The target is a PrcB C-terminal domain-containing protein from a Poribacteria bacterium, possibly just one domain of it: MTARVLPLTALLITTLATACSCPSLTAMALRNGAYRIDEDIIALTEGEYRHRYMEDSAAERVVTLTDIIEKGDLDGRDGDDAAVILIDEPGGSGTFYHLAVLMRRDDVYENVATEFLGDRILVQSVVIDDMTHGITVHALVRNEGDAMAVPPEVQVVMRYMVVGNSISPMQQSVPTPIGSSR

The starting design is a 64-residue, three-helix minibinder: QDAFEAALAGLDDDEFLRAVLRFVRLQYENYRNGDPYYAVNGPAADFVEQQLLSLLRVYRRRRR

Structure prediction before any mutation:
């Protein structure tokens, strides 16, 4: 009886996959990246930016990189790009969610565009499609006219494509609730 | 709309072709996945038509 030998090709493939997973796009780079929010450039440190407006006040701006980090090719050039969610809390009543896209250029990530998604929404997921390179954002929002105390419960799907250094919406500026069609 | 067309106009020829192909595939996949928003007579129809017209206008400008 000949003993079956595990194929060396299976071990080699596993080793190559591990070596090819070297951190060319890392959470560390994104957590310490610079992001454009409106007219401001916000430099994160370990996923956070914090700025106190006045020394005698607790009021501060906090910008946070969420755990929603989607890696993929955003423009069809087989790049290791990224789409991420930022939360901007400017110290008032607002909690502003943004979609930020970063292109891999010269072995660094550059935030090329940032799109406002909404105030006090709940972003559930971001997906980059491998075939279309489109960005799909699943979120919960409020109905128009809902009071701020009402939690966001209306499901919406927002779709984008990256065109050059811009995020182009694939829908009108007002998201259409998907949960209302049940 | 104007921003989408301006972004397209700034692309080189290869980038523009890729953007057109990605747009077509994205719209096909949205339709195929059964999303009622992107259906032919769905809520996105007028917006998608405006995007198609923007693509066509930029194509015509480049075709000289």
């Amino acid at each position: 009886m000949t003993a079956r030998v595990l194929p060396l090709t299976a071990l080699l493939i596993t080793t190559l996959a591990t070596a090819c997973s070297c951190p060319s796009l890392t959470a560390m780079a994104l957590r310490n990246g610079a992001y454009r929010i409106d007219e401001d450039i916000i430099a994160l440190t370990e996923g956070e930016y914090r700025h106190r407006y006045m020394e005698d006040s607790a009021a501060e701006r906090v910008v946070t990189l969420t755990d929603i980090i989607e890696k993929g090719d955003l423009d069809g050039r087989d790049g290791d790009d990224a789409a991420v969610i930022l939360i901007d809390e400017p110290g008032g009543s607002g909690t502003f969610y943004h979609l930020a896209v970063l292109m891999r250029r010269d072995d660094v990530y550059e935030n090329v565009a940032t799109e406002f998604l909404g105030d006090r929404i709940l972003v559930q997921s971001v997906v980059i499609d491998d075939m279309t390179h489109g960005i799909t954002v699943h979120a919960l929002v409020r109905n128009e006219g809902d009071a701020m105390a009402v939690p966001p419960e209306v499901q919406v799907v927002m779709r984008y494509m990256v065109v050059g250094n811009s995020i182009s919406p694939m829908q009108q500026s007002v998201p259409t609730p998907i949960g209302s069609s049940r | 709309q104007d921003a989408f067309e301006a972004a397209l106009a700034g692309l080189d020829d290869d980038e523009f072709l890729r953007a057109v192909l990605r747009f077509v595939r994205l719209q096909y996949e949205n339709y195929r996945n059964g999303d009622p928003y992107y259906a032919v007579n769905g809520p996105a129809a007028d917006f998608v038509e405006q995007q198609l017209l923007s693509l066509l206008r930029v194509y015509r400008r480049r075709r000289r």

The site centres on the target strands carrying Met161 and Val163, the stretch from Ser168 to Gln172, and loops around Arg77 and Thr132. Below, residues numbered up to 64 are the binder's, and higher numbers are the target's. All structures and binding outcomes here are computed, and none has been tested experimentally.

## Design 1: Ala7

Q: Ala7, in the first helix, rests against target Val163. Should isoleucine in its place bind worse than the starting design?

A: Yes, predicted binding is far worse. No reliable binding pose emerges, perhaps because this spot has little room for a larger side chain.

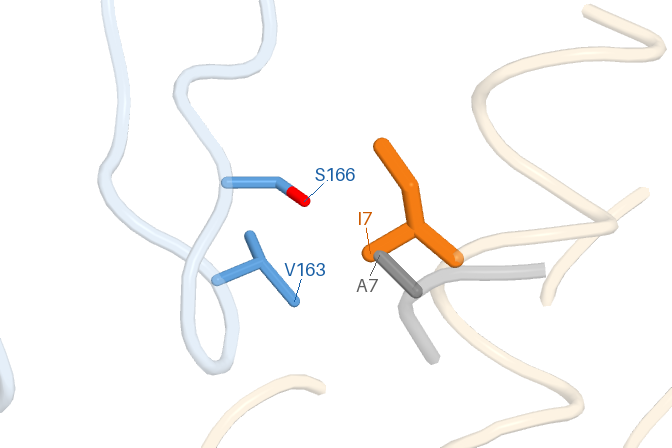
Isoleucine in place of Ala7 near Val163 and Ser166, with the old side chain gray, the new one orange and target residues blue. Here and below, any dashes link polar atoms that lie close in one sampled model; a bond that most other predictions lack is treated as absent in the text.

## Design 2: Gln27

Q: Gln27, in the second helix, lies against target Met170. Does histidine in its place compromise binding?

A: No, it strengthens predicted binding, and this becomes the best design so far. His27 only grazes Met170 here. Arg22 gains a hydrogen bond to the Leu74 backbone, while Arg25 and Leu26 leave Thr132, so the benefit may be indirect.

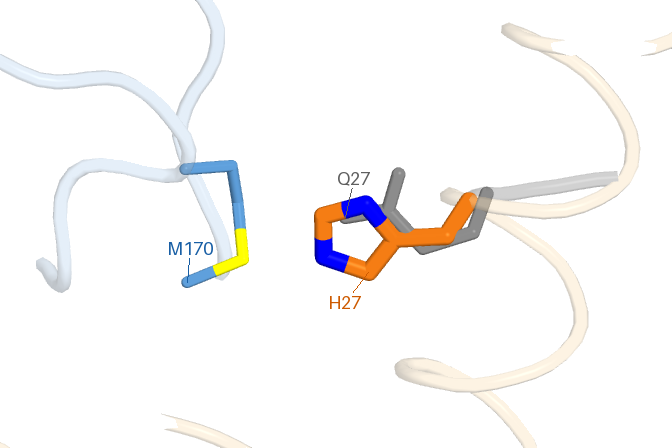
Histidine in place of Gln27, with target Met170.

## Design 3: Pro43

Q: Pro43, in the third helix, has no lasting target contact. What does alanine in its place do to binding?

A: Predicted binding improves greatly, and the swap stays. Ala43 merely brushes Gln172. Phe4 gains Met170 and Arg25 regains Thr132, though Tyr38 and Phe47 lose contacts. Alanine restores the backbone hydrogen-bond donor that proline lacks, which may help the helix settle.

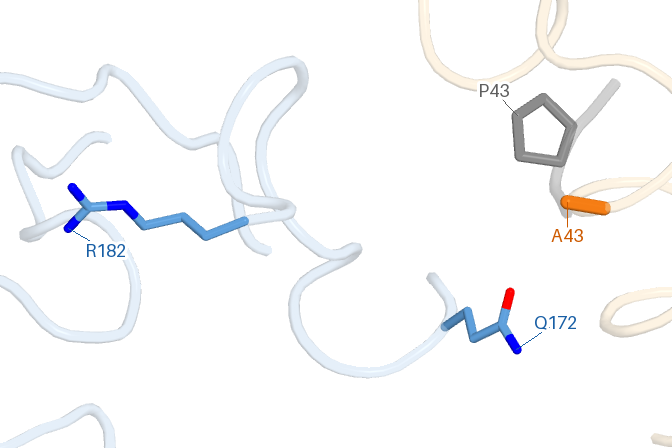
Alanine in place of Pro43, with target Gln172 and Arg182.

## Design 4: Arg22 and Phe23

Q: In the second helix, Arg22 hydrogen-bonds to the backbones of target Leu74 and Val162 and lies against Asp75, His133 and Met161. Phe23 touches Met161 and Met170. Is a design with glutamate in place of Arg22 and histidine in place of Phe23 worse than the best so far?

A: Yes, far worse in prediction, with no dependable pose. Glutamate puts negative charge near Asp75, and histidine is more polar than phenylalanine. Either could be responsible.

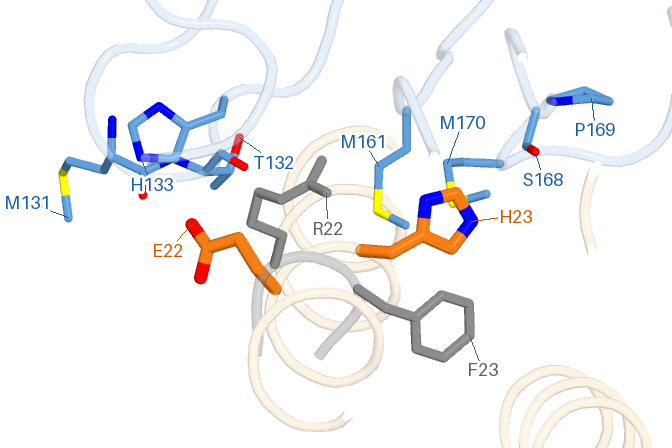
Glutamate in place of Arg22 and histidine in place of Phe23, overlaid on the earlier design's pose near target His133, Met161 and Met170.

## Design 5: Phe4 and Leu8

Q: Phe4 and Leu8, in the first helix, both touch target Val163, and Phe4 also reaches Ser168 and Met170. Should glutamine in place of Phe4 and valine in place of Leu8 weaken binding?

A: Yes, the predicted loss is large, and no convincing pose forms. Together the swaps probably strip too much hydrophobic cover from Val163.

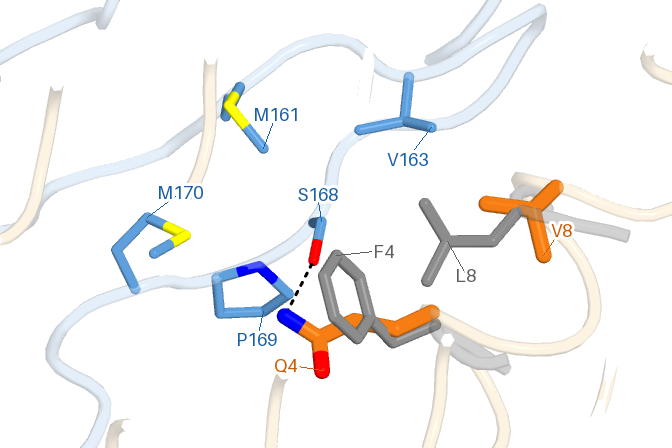
Glutamine in place of Phe4 and valine in place of Leu8, with target Val163, Ser168 and Met170.

## Design 6: Tyr37 and Leu55

Q: Tyr37, in a loop, rests on target Gln171 and hydrogen-bonds to the Gln172 backbone. Leu55, in the third helix, has no regular target contact. Do tryptophan in place of Tyr37 and valine in place of Leu55 compromise binding?

A: No, predicted binding strengthens, and both swaps carry forward. Trp37 keeps Gln171 but drops the hydrogen bond, and Val55 stays off the target. Glu15, Arg18 and Phe23 each lose a contact. These changes don't explain the gain, and neither swap can be credited alone.

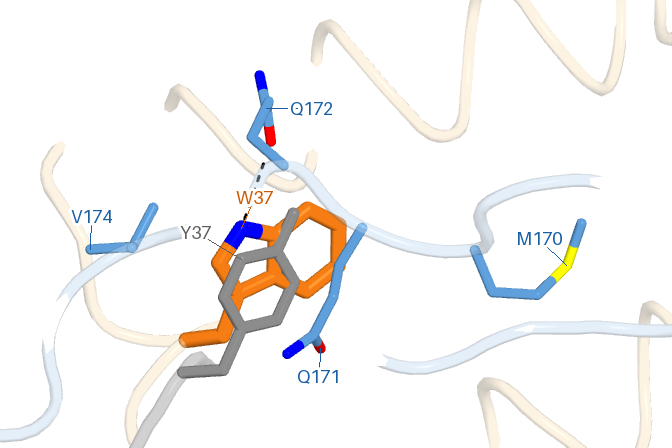
Tryptophan in place of Tyr37, with target Gln171 and Gln172.

## Design 7: Phe23

Q: Phe23 now leans on target Met161. How does serine in its place affect binding?

A: Predicted binding is badly impaired. Ser23 still touches Met161, but Phe4 loses Ser168 and Met170, and Leu11 loses Val163. The large hydrophobic ring may support neighbouring contacts as well as its own.

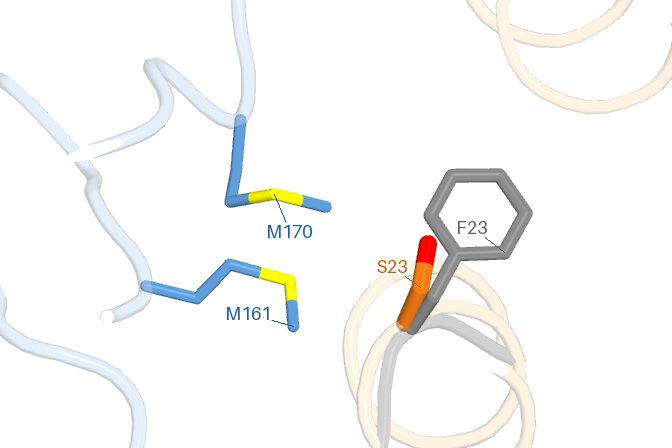
Serine in place of Phe23, with target Met161 and Met170.

## Design 8: Arg22 and Asp35

Q: Arg22 bonds to the target backbone at Leu74 and Val162, and loop residue Asp35 forms a salt bridge with Arg159. Is a design with alanine in place of Arg22 and serine in place of Asp35 worse?

A: Yes, it is predicted to bind far worse. Both new residues only skim the target. Asn30 gains a hydrogen bond to Arg159, which apparently cannot replace the lost polar anchors.

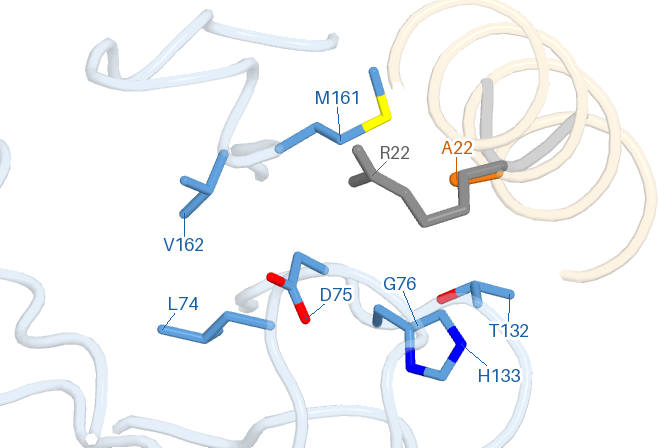
Alanine in place of Arg22, with target Leu74, Asp75, His133, Met161 and Val162.

## Design 9: Arg18

Q: Arg18, in the second helix, sits near the like-charged target Arg77. Should alanine in its place bind worse?

A: No, predicted binding is about the same, and the swap is not kept. Ala18 makes no lasting contact, and Asp14 loses its salt bridge to Arg77, possibly cancelling any relief from repulsion.

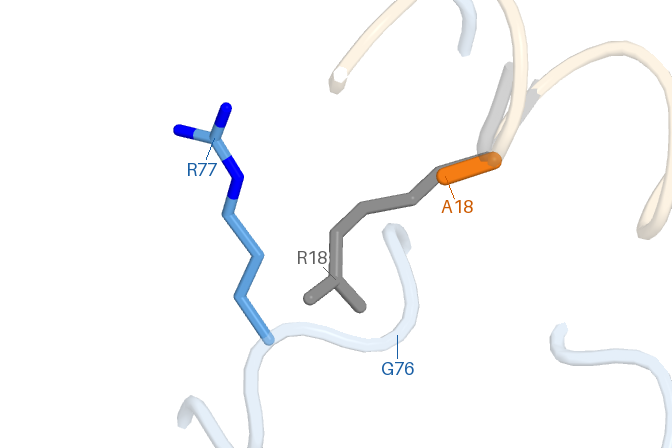
Alanine in place of Arg18, with target Gly76 and Arg77.

## Design 10: Phe23

Q: Does asparagine in place of Phe23, which rests on target Met161, compromise binding?

A: Yes, severely in prediction, leaving no trustworthy pose. As with serine, a smaller polar side chain seems a poor partner for methionine.

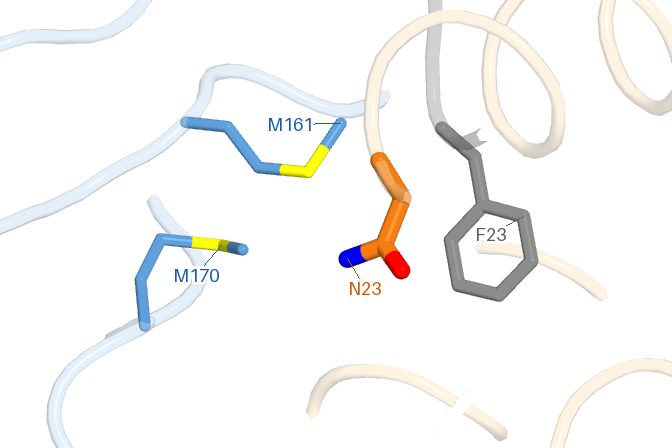
Asparagine in place of Phe23, with target Met161 and Met170.

## Design 11: Ala43 and Phe47

Q: Ala43 brushes target Gln172, while Phe47, in the same helix, covers Met170, Gln171 and Gln172. What follows from lysine in place of Ala43 and asparagine in place of Phe47?

A: Predicted binding is impaired. Lys43 reaches Pro175, but Asn47 comes away from the target. Losing the aromatic cover is a plausible cause, though lysine may contribute.

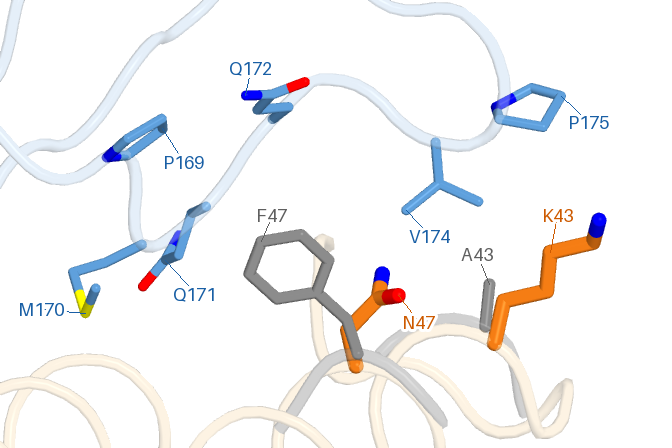
Lysine in place of Ala43 and asparagine in place of Phe47, with target Met170, Gln171, Gln172 and Pro175.

## Design 12: Ala7

Q: Is a design with phenylalanine in place of Ala7, against target Val163, worse than the best so far?

A: Yes, predicted binding is far worse. Phe7 spreads over Met161, Val163 and Ser166 through Ser168, but Phe4 and Leu8 lose Val163. The ring seems to gain contacts by displacing its neighbours.

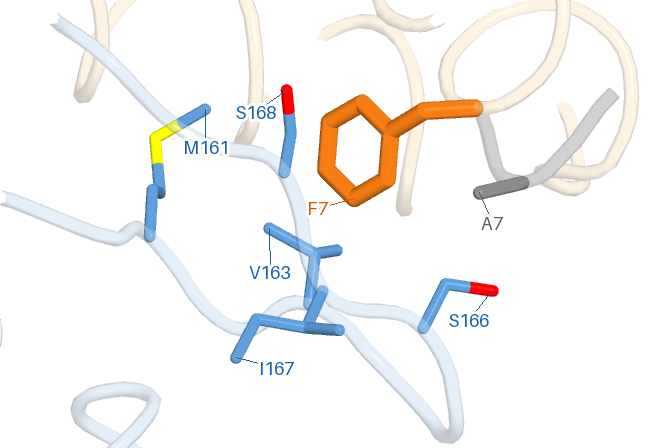
Phenylalanine in place of Ala7, with target Met161, Val163, Ser166, Ile167 and Ser168.

## Design 13: Ala7 and Gln51

Q: Ala7 touches target Val163. Gln51, in the third helix, hydrogen-bonds to the Pro169 backbone and touches Met170. Should methionine in place of Ala7 and tryptophan in place of Gln51 weaken binding?

A: Yes, greatly, according to the prediction. Met7 keeps Val163, but Trp51 loses touch with the target and Phe4 loses Val163, Ser168 and Met170. Crowding at position 7 fits again, though the missing hydrogen bond may also matter.

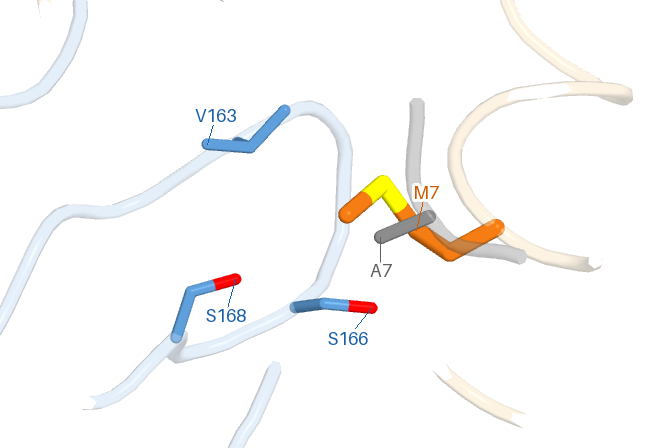
Methionine in place of Ala7, with target Val163, Ser166 and Ser168.

## Design 14: Phe4 and His27

Q: Phe4 touches target Val163, Ser168 and Met170, and His27 now rests on Met170 too. Do histidine in place of Phe4 and phenylalanine in place of His27 compromise binding?

A: Yes, predicted binding falls sharply, with no credible pose. A polar ring may suit the Val163 patch poorly, but the two swaps cannot be separated.

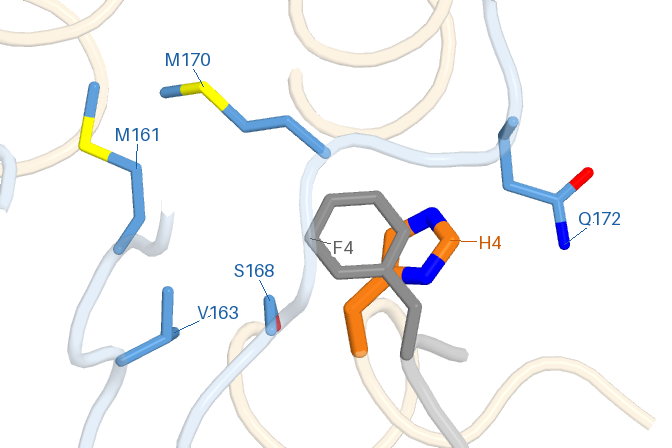
Histidine in place of Phe4, with target Val163, Ser168 and Met170.

## Design 15: Leu26

Q: Leu26, in the second helix, lies against target Met170. How does glutamine in its place change binding?

A: Predicted binding is impaired. Gln26 keeps Met170 and adds a hydrogen bond to the Tyr160 backbone, while Phe23 gains Met170 and Phe4 loses it. The new bond may not repay the cost of tucking away a polar group.

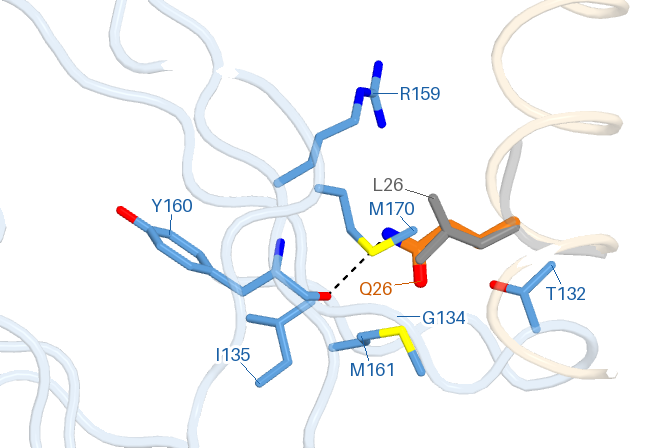
Glutamine in place of Leu26, with target Tyr160 and Met170.

## Design 16: Glu29

Q: Glu29, in the second helix, touches target Met131 and Thr132. Is a design with threonine in its place worse?

A: No, the two are comparable in prediction, so Glu29 stays. Thr29 keeps only Thr132, and Asn30 gains a hydrogen bond to Arg159. This position seems tolerant.

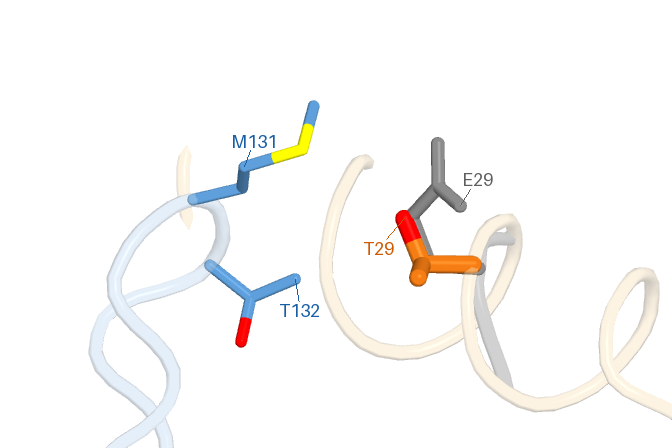
Threonine in place of Glu29, with target Met131 and Thr132.

## What this target wants

Design 6 is the best overall, carrying His27, Trp37, Ala43 and Val55. It has a confidently modelled interface and is predicted to bind far better than the start: QDAFEAALAGLDDDEFLRAVLRFVRLHYENYRNGDPWYAVNGAAADFVEQQLLSVLRVYRRRRR

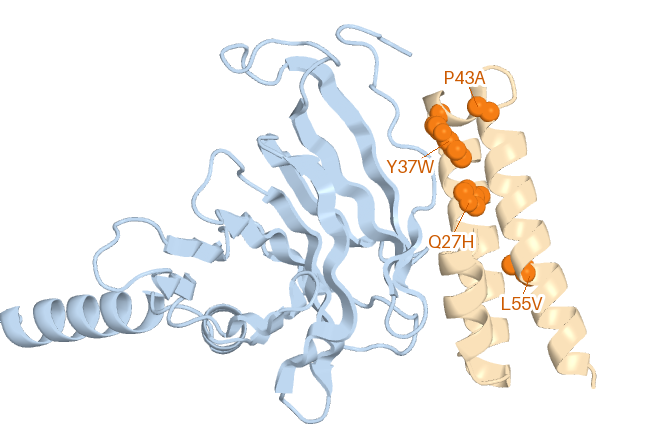
The final complex, with the target pale blue, the binder pale orange and side chains that differ from the start as orange spheres.

The predictions favor hydrophobic cover over target Met161, Val163 and Met170. Single swaps support phenylalanine at binder position 23 and leucine at 26, while paired swaps point less firmly to Phe4, Leu8 and Phe47. Position 7 appears to need a small side chain.

Around that core, they favor keeping Arg22 and Gln51 for backbone hydrogen bonds and Asp35 opposite target Arg159, although each was changed only in a pair. Histidine at 27 and alanine at 43 each help, Trp37 and Val55 help as a pair, and positions 18 and 29 have some latitude.

The changes to avoid are bulk at position 7, polar replacements in the hydrophobic patch and a return to proline at 43. An added contact can come with weaker predicted binding, so it is worth checking what the neighbouring residues lose.